A tyrosine on a beta strand marks this site on human RNA-binding protein 12 (RBM12), with a phenylalanine and several polar and basic residues nearby.

Target sequence: FCVYLKGLPFEAENKHVIDFFKKLDIVEDSIYIAYGPNGKATGEGFVEFRNEADYKAALCRHKQYMGNRFIQVHPITK

Starting antibody Fv: VH: QVQLVQSGAEVKKPGASVKVSCKASGYTFTSYHMNWVRQAPRQGLEWMGMIQPSEDETVYAQKFKDRVTMTRDTSTSTVYMELSSLRSEDTAVYYCARSGWDTSDYYFDYWGQGTLVTVSS VL: DIVMTQTPLSLSVTPGQPASISCRSSESLLYTDGETYFYWYLHKPGQPPQLLIYLGSNRASGVPDRFSGSGSGTDFTLKISRVEAEDVGVYYCMQSIELPDTFGGGTKVEIK

Computed backbone of the complex, before any changes:
């Protein structure tokens, strides 16, 4: 149960992703924040959820704010 | 048939608080954000903050953060905005305004009728 | 905070003539989803503000097609192809890409 994150604030860290998904049972070790070849964050990331209910709740947080900017949460199914 | 009906005009003294209500009908209350926007005499529009009724989550503009509290009652589909430590510059018409759940629908499509709050000694 | 700067401050238009209002943002309003988080509102006296244009250039429901929004990035224009008496009021631009939401200072449109 994995989601794709887009539009992450430039300064986003794992703790910000954890707070954004507060009250949901995330796999903290699965948090991935992407960086480009220049060492700058691309605004993309991934995170897993331990169950389907929390995964579905995570999708409802699509375009909600992380700090003062909203982010995108997209389903990844395999 | 979406309606936002606000409480009536208020006259307050400096240092007091005011609590304005906004009752929603004609849509699923918990599926939309509610925003508060004010306009002082001879001034433009100013966003004060928003509440997410399903999660009871609030975001306040920094200017108002220490003085504003937004709450909701899902059983009556009502949002409240309370502004404390009132000053004369808080004299304004206060509007509630609905916006969508995510920012692709983030525009104020329905507005309350406005509530005039007058702060005078 | 993102600063929204409108010009002109006021505009006096002969009925039936075109009008144009500009708004500039201090930062780009183009987001990574490809949308531009920019809006126009009209505030008529005695009424709440009403939405005219959302997400850059889309007309809101019930808004006449004489209103058109254009622009990209930081520069935006609202055009009224033929101004009518009911178009009188103060026009505000707004951004929603970054909190707090911020409005331009307004452009008062009058009929002369």
């Amino acid at each position: 149960f994995c989601v794709y994150l887009k539009g992450l604030p430039f300064e986003a860290e794992n703790k910000h992703v954890i707070d954004f998904f507060k009250k949901l049972d995330i796999v903290e070790d699965s948090i991935y924040i992407a960086y480009g070849p220049n060492g700058k964050a691309t605004g993309e990331g991934f995170v897993e959820f331990r169950n389907e209910a929390d995964y579905k709740a995570a999708l409802c947080r699509h375009k909600q704010y992380m700090g003062n900017r909203f982010i995108q949460v997209h389903p990844i199914t395999k | 048939q979406v309606q936002l009906v606000q409480s009536g005009a208020e006259v307050k003294k400096p240092g007091a608080s005011v609590k304005v209500s906004c009752k929603a009908s004609g849509y699923t209350f918990t599926s939309y954000h509610m925003n508060w926007v004010r306009q002082a005499p001879r001034q433009g529009l100013e966003w004060m903050g928003m509440i997410q009724p399903s999660e009871d989550e609030t975001v306040y503009a920094q200017k108002f953060k220490d003085r504003v509290t937004m709450t909701r009652d899902t059983s009556t589909s009502t949002v409240y905005m309370e502004l404390s430590s009132l000053r004369s510059e808080d004299t304004a018409v206060y509007y509630c305004a609905r916006s969508g759940w995510d920012t692709s629908d983030y525009y104020f499509d329905y507005w309350g009728q406005g509530t005039l709050v007058t702060v005078s000694s | 905070d993102i600063v929204m700067t409108q010009t002109p401050l006021s505009l006096s238009v002969t009925p039936g003539q075109p009008a144009s209002i500009s708004c500039r943002s201090s930062e780009s309003l183009l987001y990574t989803d490809g949308e531009t988080y920019f809006y126009w509102y009209l505030h008529k006296p005695g009424q709440p503000p009403q939405l005219l244009i959302y997400l850059g250039s889309n007309r809101a429901s019930g808004v006449p097609d004489r209103f058109s929004g254009s622009g990209s990035g930081t520069d935006f224009t609202l055009k009224i192809s033929r101004v009518e008496a009911e178009d009188v009021g103060v026009y505000y631009c707004m951004q929603s890409i970054e909190l707090p939401d911020t409005f331009g200072g307004g452009t008062k449109v009058e009929i002369k």

All structures and shifts in binding described here come from a computer model that assesses predicted interfaces, and none is measured. Numbering is sequential along each chain. Antibody residues are marked HC (heavy chain) or LC (light chain), and unmarked residues belong to the target. Each variant is built on and compared with the parent sequence, meaning the best design so far.

The first variant changes H to Q at HC position 33, in CDR-H1, where the histidine hydrogen-bonds to Q64. The modelled interface is about as good as before, so the parent sequence stays. The glutamine makes no stable contact and HC W101 loses its hydrogen bonds, but a new bond from HC S104 to K63 may help compensate.

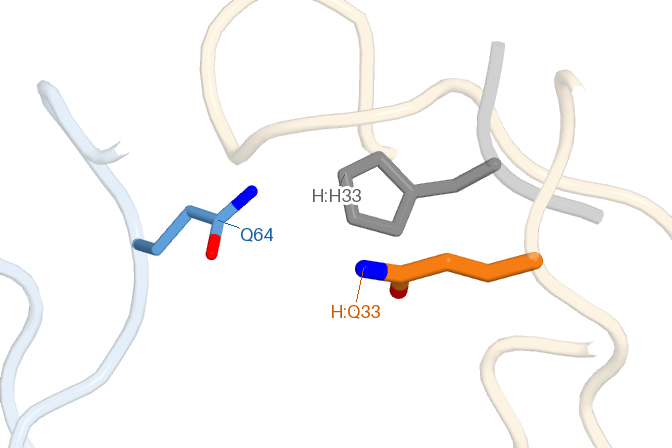
H to Q at HC position 33 beside Q64, with the old side chain gray, the new one orange and the target blue. The close-ups each come from a single predicted structure, whose polar contacts are dashed; some don't hold up in repeat predictions, and the text doesn't count them.

In CDR-L3, E to H at LC position 98 replaces a glutamate that lies against N68 and forms a salt bridge with R69. This change is expected to hurt. The model cannot place the antibody reliably, plausibly because a mostly neutral histidine is a poor partner for the positive arginine.

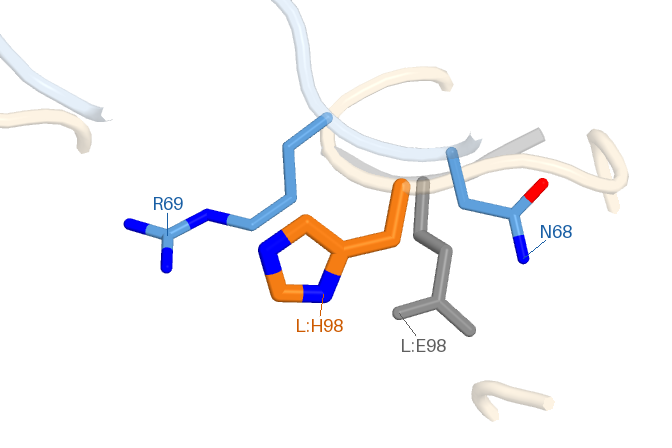
E to H at LC position 98, with N68 and R69.

Changing E to K at HC position 57 reverses the charge of a CDR-H2 residue that forms a salt bridge with K22. Predicted binding is essentially unchanged, and the glutamate stays. The lysine only grazes Y65, while HC E55 pairs with R61, perhaps offsetting the lost bridge.

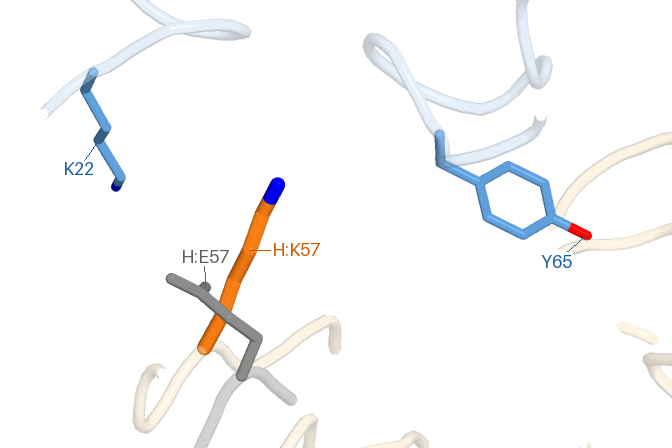
E to K at HC position 57, with K22 and Y65.

Next, H to Y at HC position 33 puts a larger ring in place of the histidine bonded to Q64. The modelled interface improves, and this variant becomes the parent sequence. The tyrosine rests against Y65, while HC W101 trades its hydrogen bonds for packing against Q64. Contact between aromatic rings seems to be worth more here than the original polar bond.

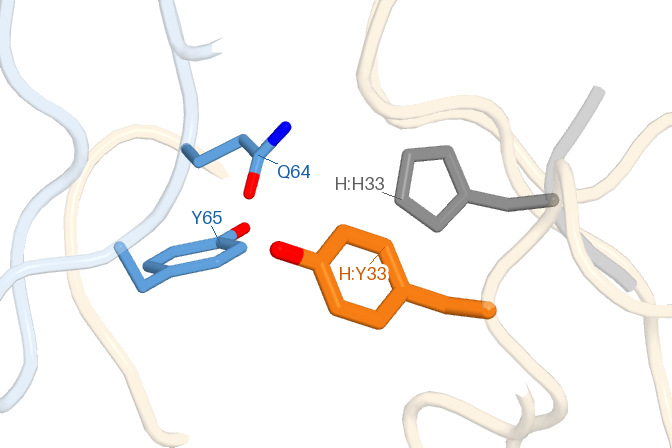
H to Y at HC position 33, with Q64 and Y65.

In CDR-H3, Y to M at HC position 106 removes a ring that touches K63, Y65 and F70 and hydrogen-bonds to the K63 backbone. By the model, the variant is less likely to bind. No dependable structure emerges, but methionine, though hydrophobic, has neither the flat face nor the hydroxyl that these contacts probably need.

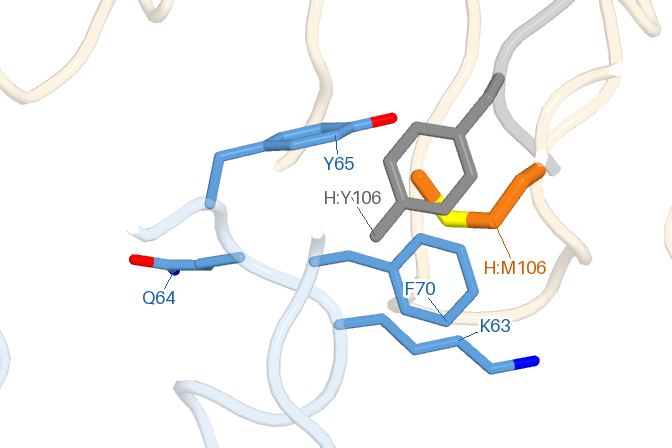
Y to M at HC position 106, with K63, Q64, Y65 and F70.

Another variant combines S to Y at HC position 104 with I to Q at LC position 97. The serine has no lasting target contact, and the isoleucine brushes N68, R69 and F70. The modelled interface deteriorates sharply, leaving the binding geometry uncertain. Added bulk in one loop or lost hydrophobicity in the other could be responsible, and the two cannot be separated.

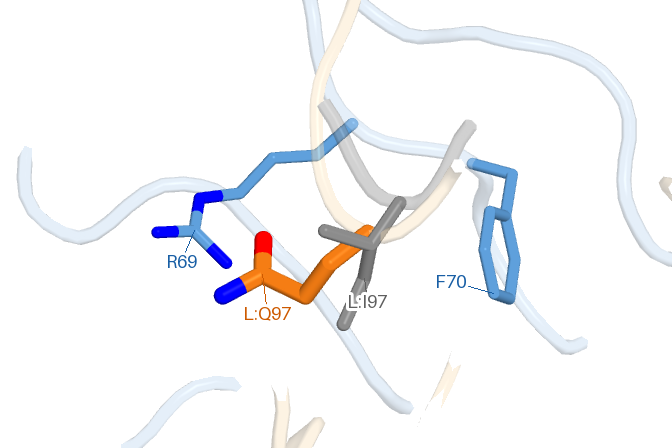
I to Q at LC position 97, with R69 and F70.

With L to I at LC position 99, the residue replaced sits against Y65 and N68 and shares a backbone-to-backbone hydrogen bond with N68. The change is expected to hurt badly, and the model finds no convincing arrangement. Isoleucine is the same size but branches closer to the backbone, which may disturb both the packing and the bond.

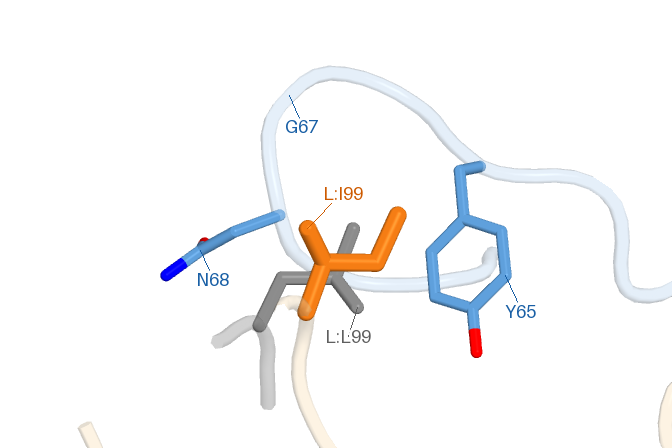
L to I at LC position 99, with Y65, G67 and N68.

In CDR-L1, T to R at LC position 32 replaces a threonine that hydrogen-bonds to Q72 and, through its backbone, to K6. The model rates this variant far less likely to bind. Its placement is unreliable, but a long, positive side chain could crowd this spot and repel K6.

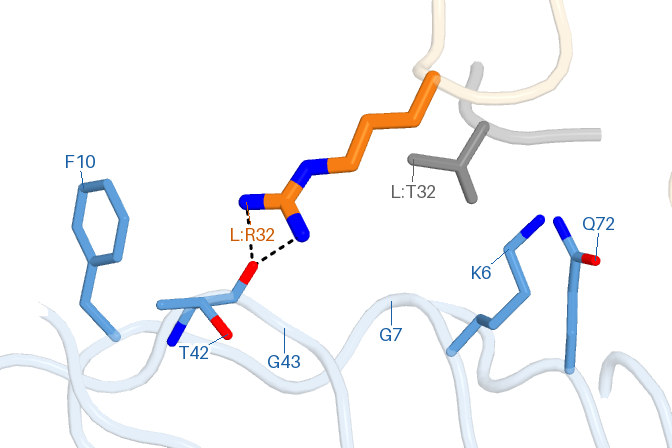
T to R at LC position 32, with target residues including K6, G7 and Q72.

Changing Y to D at HC position 33 swaps the ring lying against Y65 for a short acid. The modelled interface deteriorates greatly, with no trustworthy structure to inspect. Aspartate probably gives up the aromatic packing and adds a charge that is costly to bury.

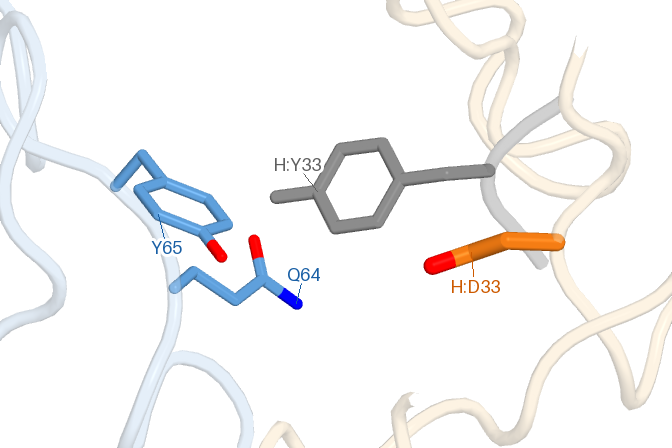
Y to D at HC position 33, with Q64 and Y65.

Now V to R at HC position 59 comes together with S to G at HC position 104. Neither old residue holds a steady contact with the target. The pair is expected to help, and both enter the parent sequence. The arginine lies along Y65 and hydrogen-bonds to the backbones of Y65 and G67. The glycine makes no stable contact but may let CDR-H3 bend more easily, so either change could contribute.

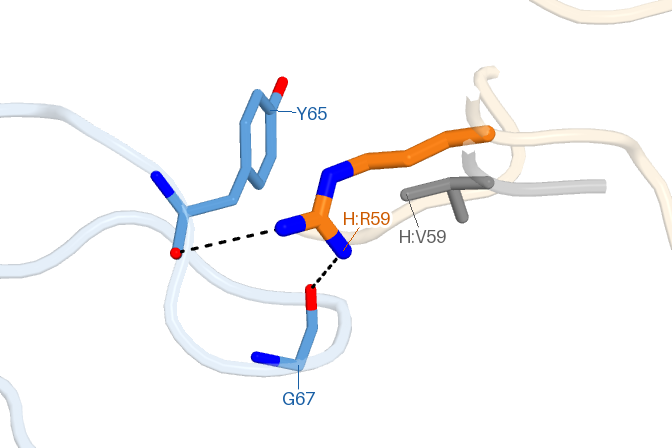
V to R at HC position 59, with Y65 and G67.

At LC position 96, S to I enlarges a residue that only just reaches F70. The variant is probably less likely to bind, by the model, and is set aside. The isoleucine does press against F70, but HC Y106 loses its contacts with K63, Y65 and F70, suggesting that the new packing comes at a neighbour's expense.

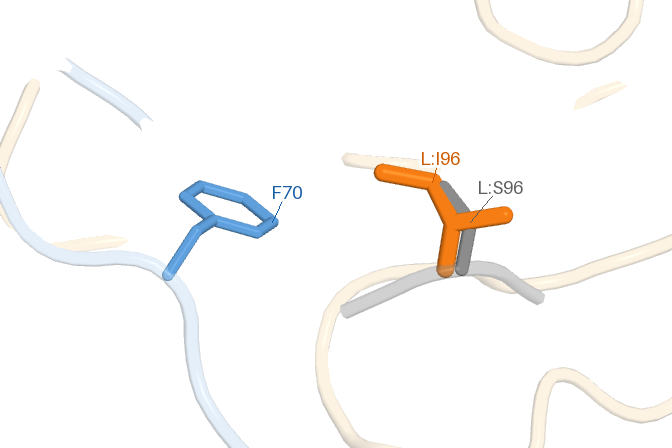
S to I at LC position 96, with F70.

The next variant pairs Y to V at HC position 33 with G to S at HC position 104. The tyrosine contacts Y65, while the glycine has no regular partner. Together the changes are expected to hurt severely. The valine makes no lasting contact and the serine merely skims K63. Although HC T103 gains contacts, HC R59 no longer lies against Y65 and HC Y106 loses its bond to K63. Loss of the ring is a plausible cause, but the serine may share the blame.

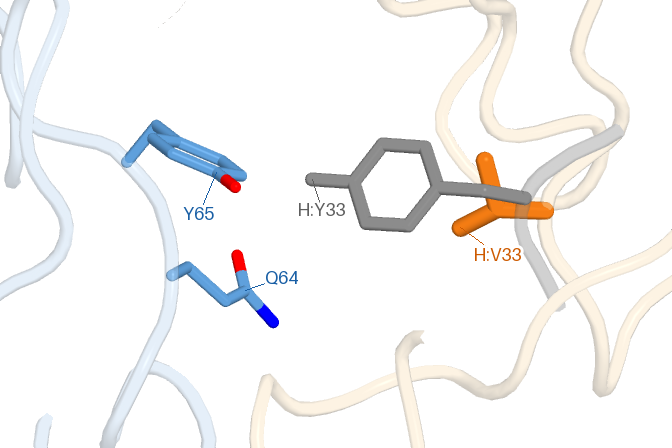
Y to V at HC position 33, with Q64 and Y65.

The same G to S at HC position 104 is then combined with Y to W at LC position 37. The glycine has no stable contact, whereas this tyrosine hydrogen-bonds to K63 and leans on F70. The modelled interface deteriorates steeply, and no clear binding mode remains. Tryptophan is bulkier and lacks the hydroxyl, though its effect cannot be told apart from the serine's.

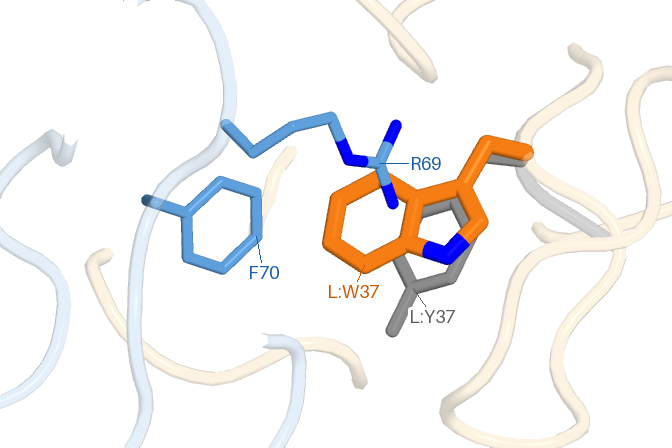
Y to W at LC position 37, with R69 and F70 and the old binder laid onto the new pose.

In CDR-L3, D to Y at LC position 101 replaces an aspartate with no consistent target contact. By the model, this variant is more likely to bind, and it becomes the parent sequence. The tyrosine hydrogen-bonds to Y65, HC W101 bonds to Q64, and the HC G104 backbone bonds to K63. These gains appear to outweigh losing the LC D33 salt bridge with K63 and the HC R59 bond to the Y65 backbone.

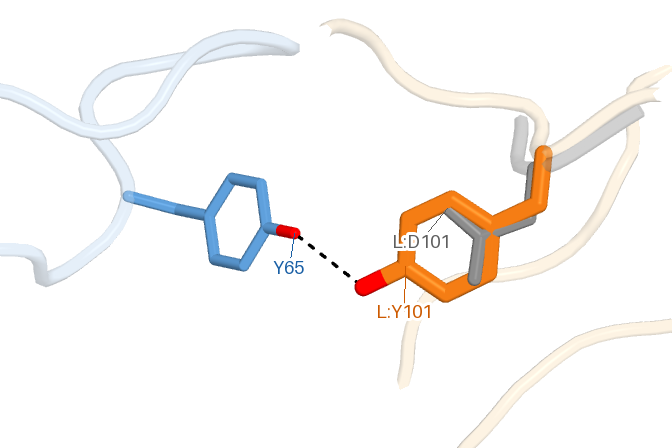
D to Y at LC position 101, with Y65.

The best design overall therefore carries HC Y33, HC R59, HC G104 and LC Y101, and its modelled interface is confidently placed and far better than the starting one.

Final sequence: VH: QVQLVQSGAEVKKPGASVKVSCKASGYTFTSYYMNWVRQAPRQGLEWMGMIQPSEDETRYAQKFKDRVTMTRDTSTSTVYMELSSLRSEDTAVYYCARSGWDTGDYYFDYWGQGTLVTVSS VL: DIVMTQTPLSLSVTPGQPASISCRSSESLLYTDGETYFYWYLHKPGQPPQLLIYLGSNRASGVPDRFSGSGSGTDFTLKISRVEAEDVGVYYCMQSIELPYTFGGGTKVEIK

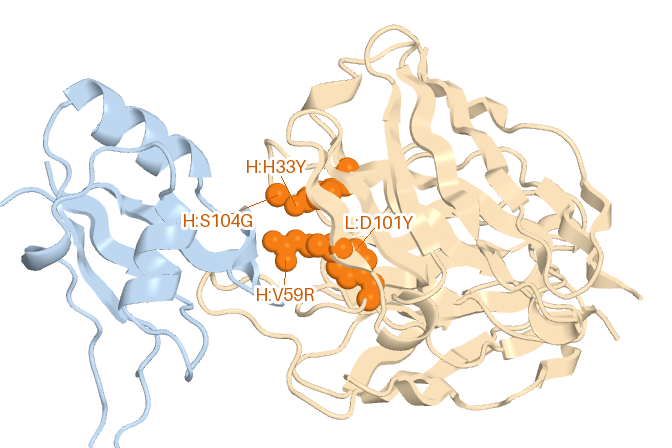
The whole final complex, with the target pale blue, the binder pale orange and side chains that differ from the start as orange spheres.

The predictions favor a binder that surrounds Y65 and F70 with rings and hydrogen-bonds to the nearby backbone. Around Y65, that means tyrosines at HC 33, HC 106 and LC 101, methionine at HC 50, leucine at LC 99, and arginine at HC 59, tested only alongside glycine at HC 104. Tyrosines at LC 31 and LC 37 cover F70. Along the polar rim, HC W101 meets Q64, an acid at LC 98 pairs with R69, and a small polar residue at LC 32 fits beside K6 and Q72. The predictions argue against removing the rings near Y65, branching close to the backbone at LC 99, placing a long positive side chain beside K6 and, less certainly, adding bulk at LC 96.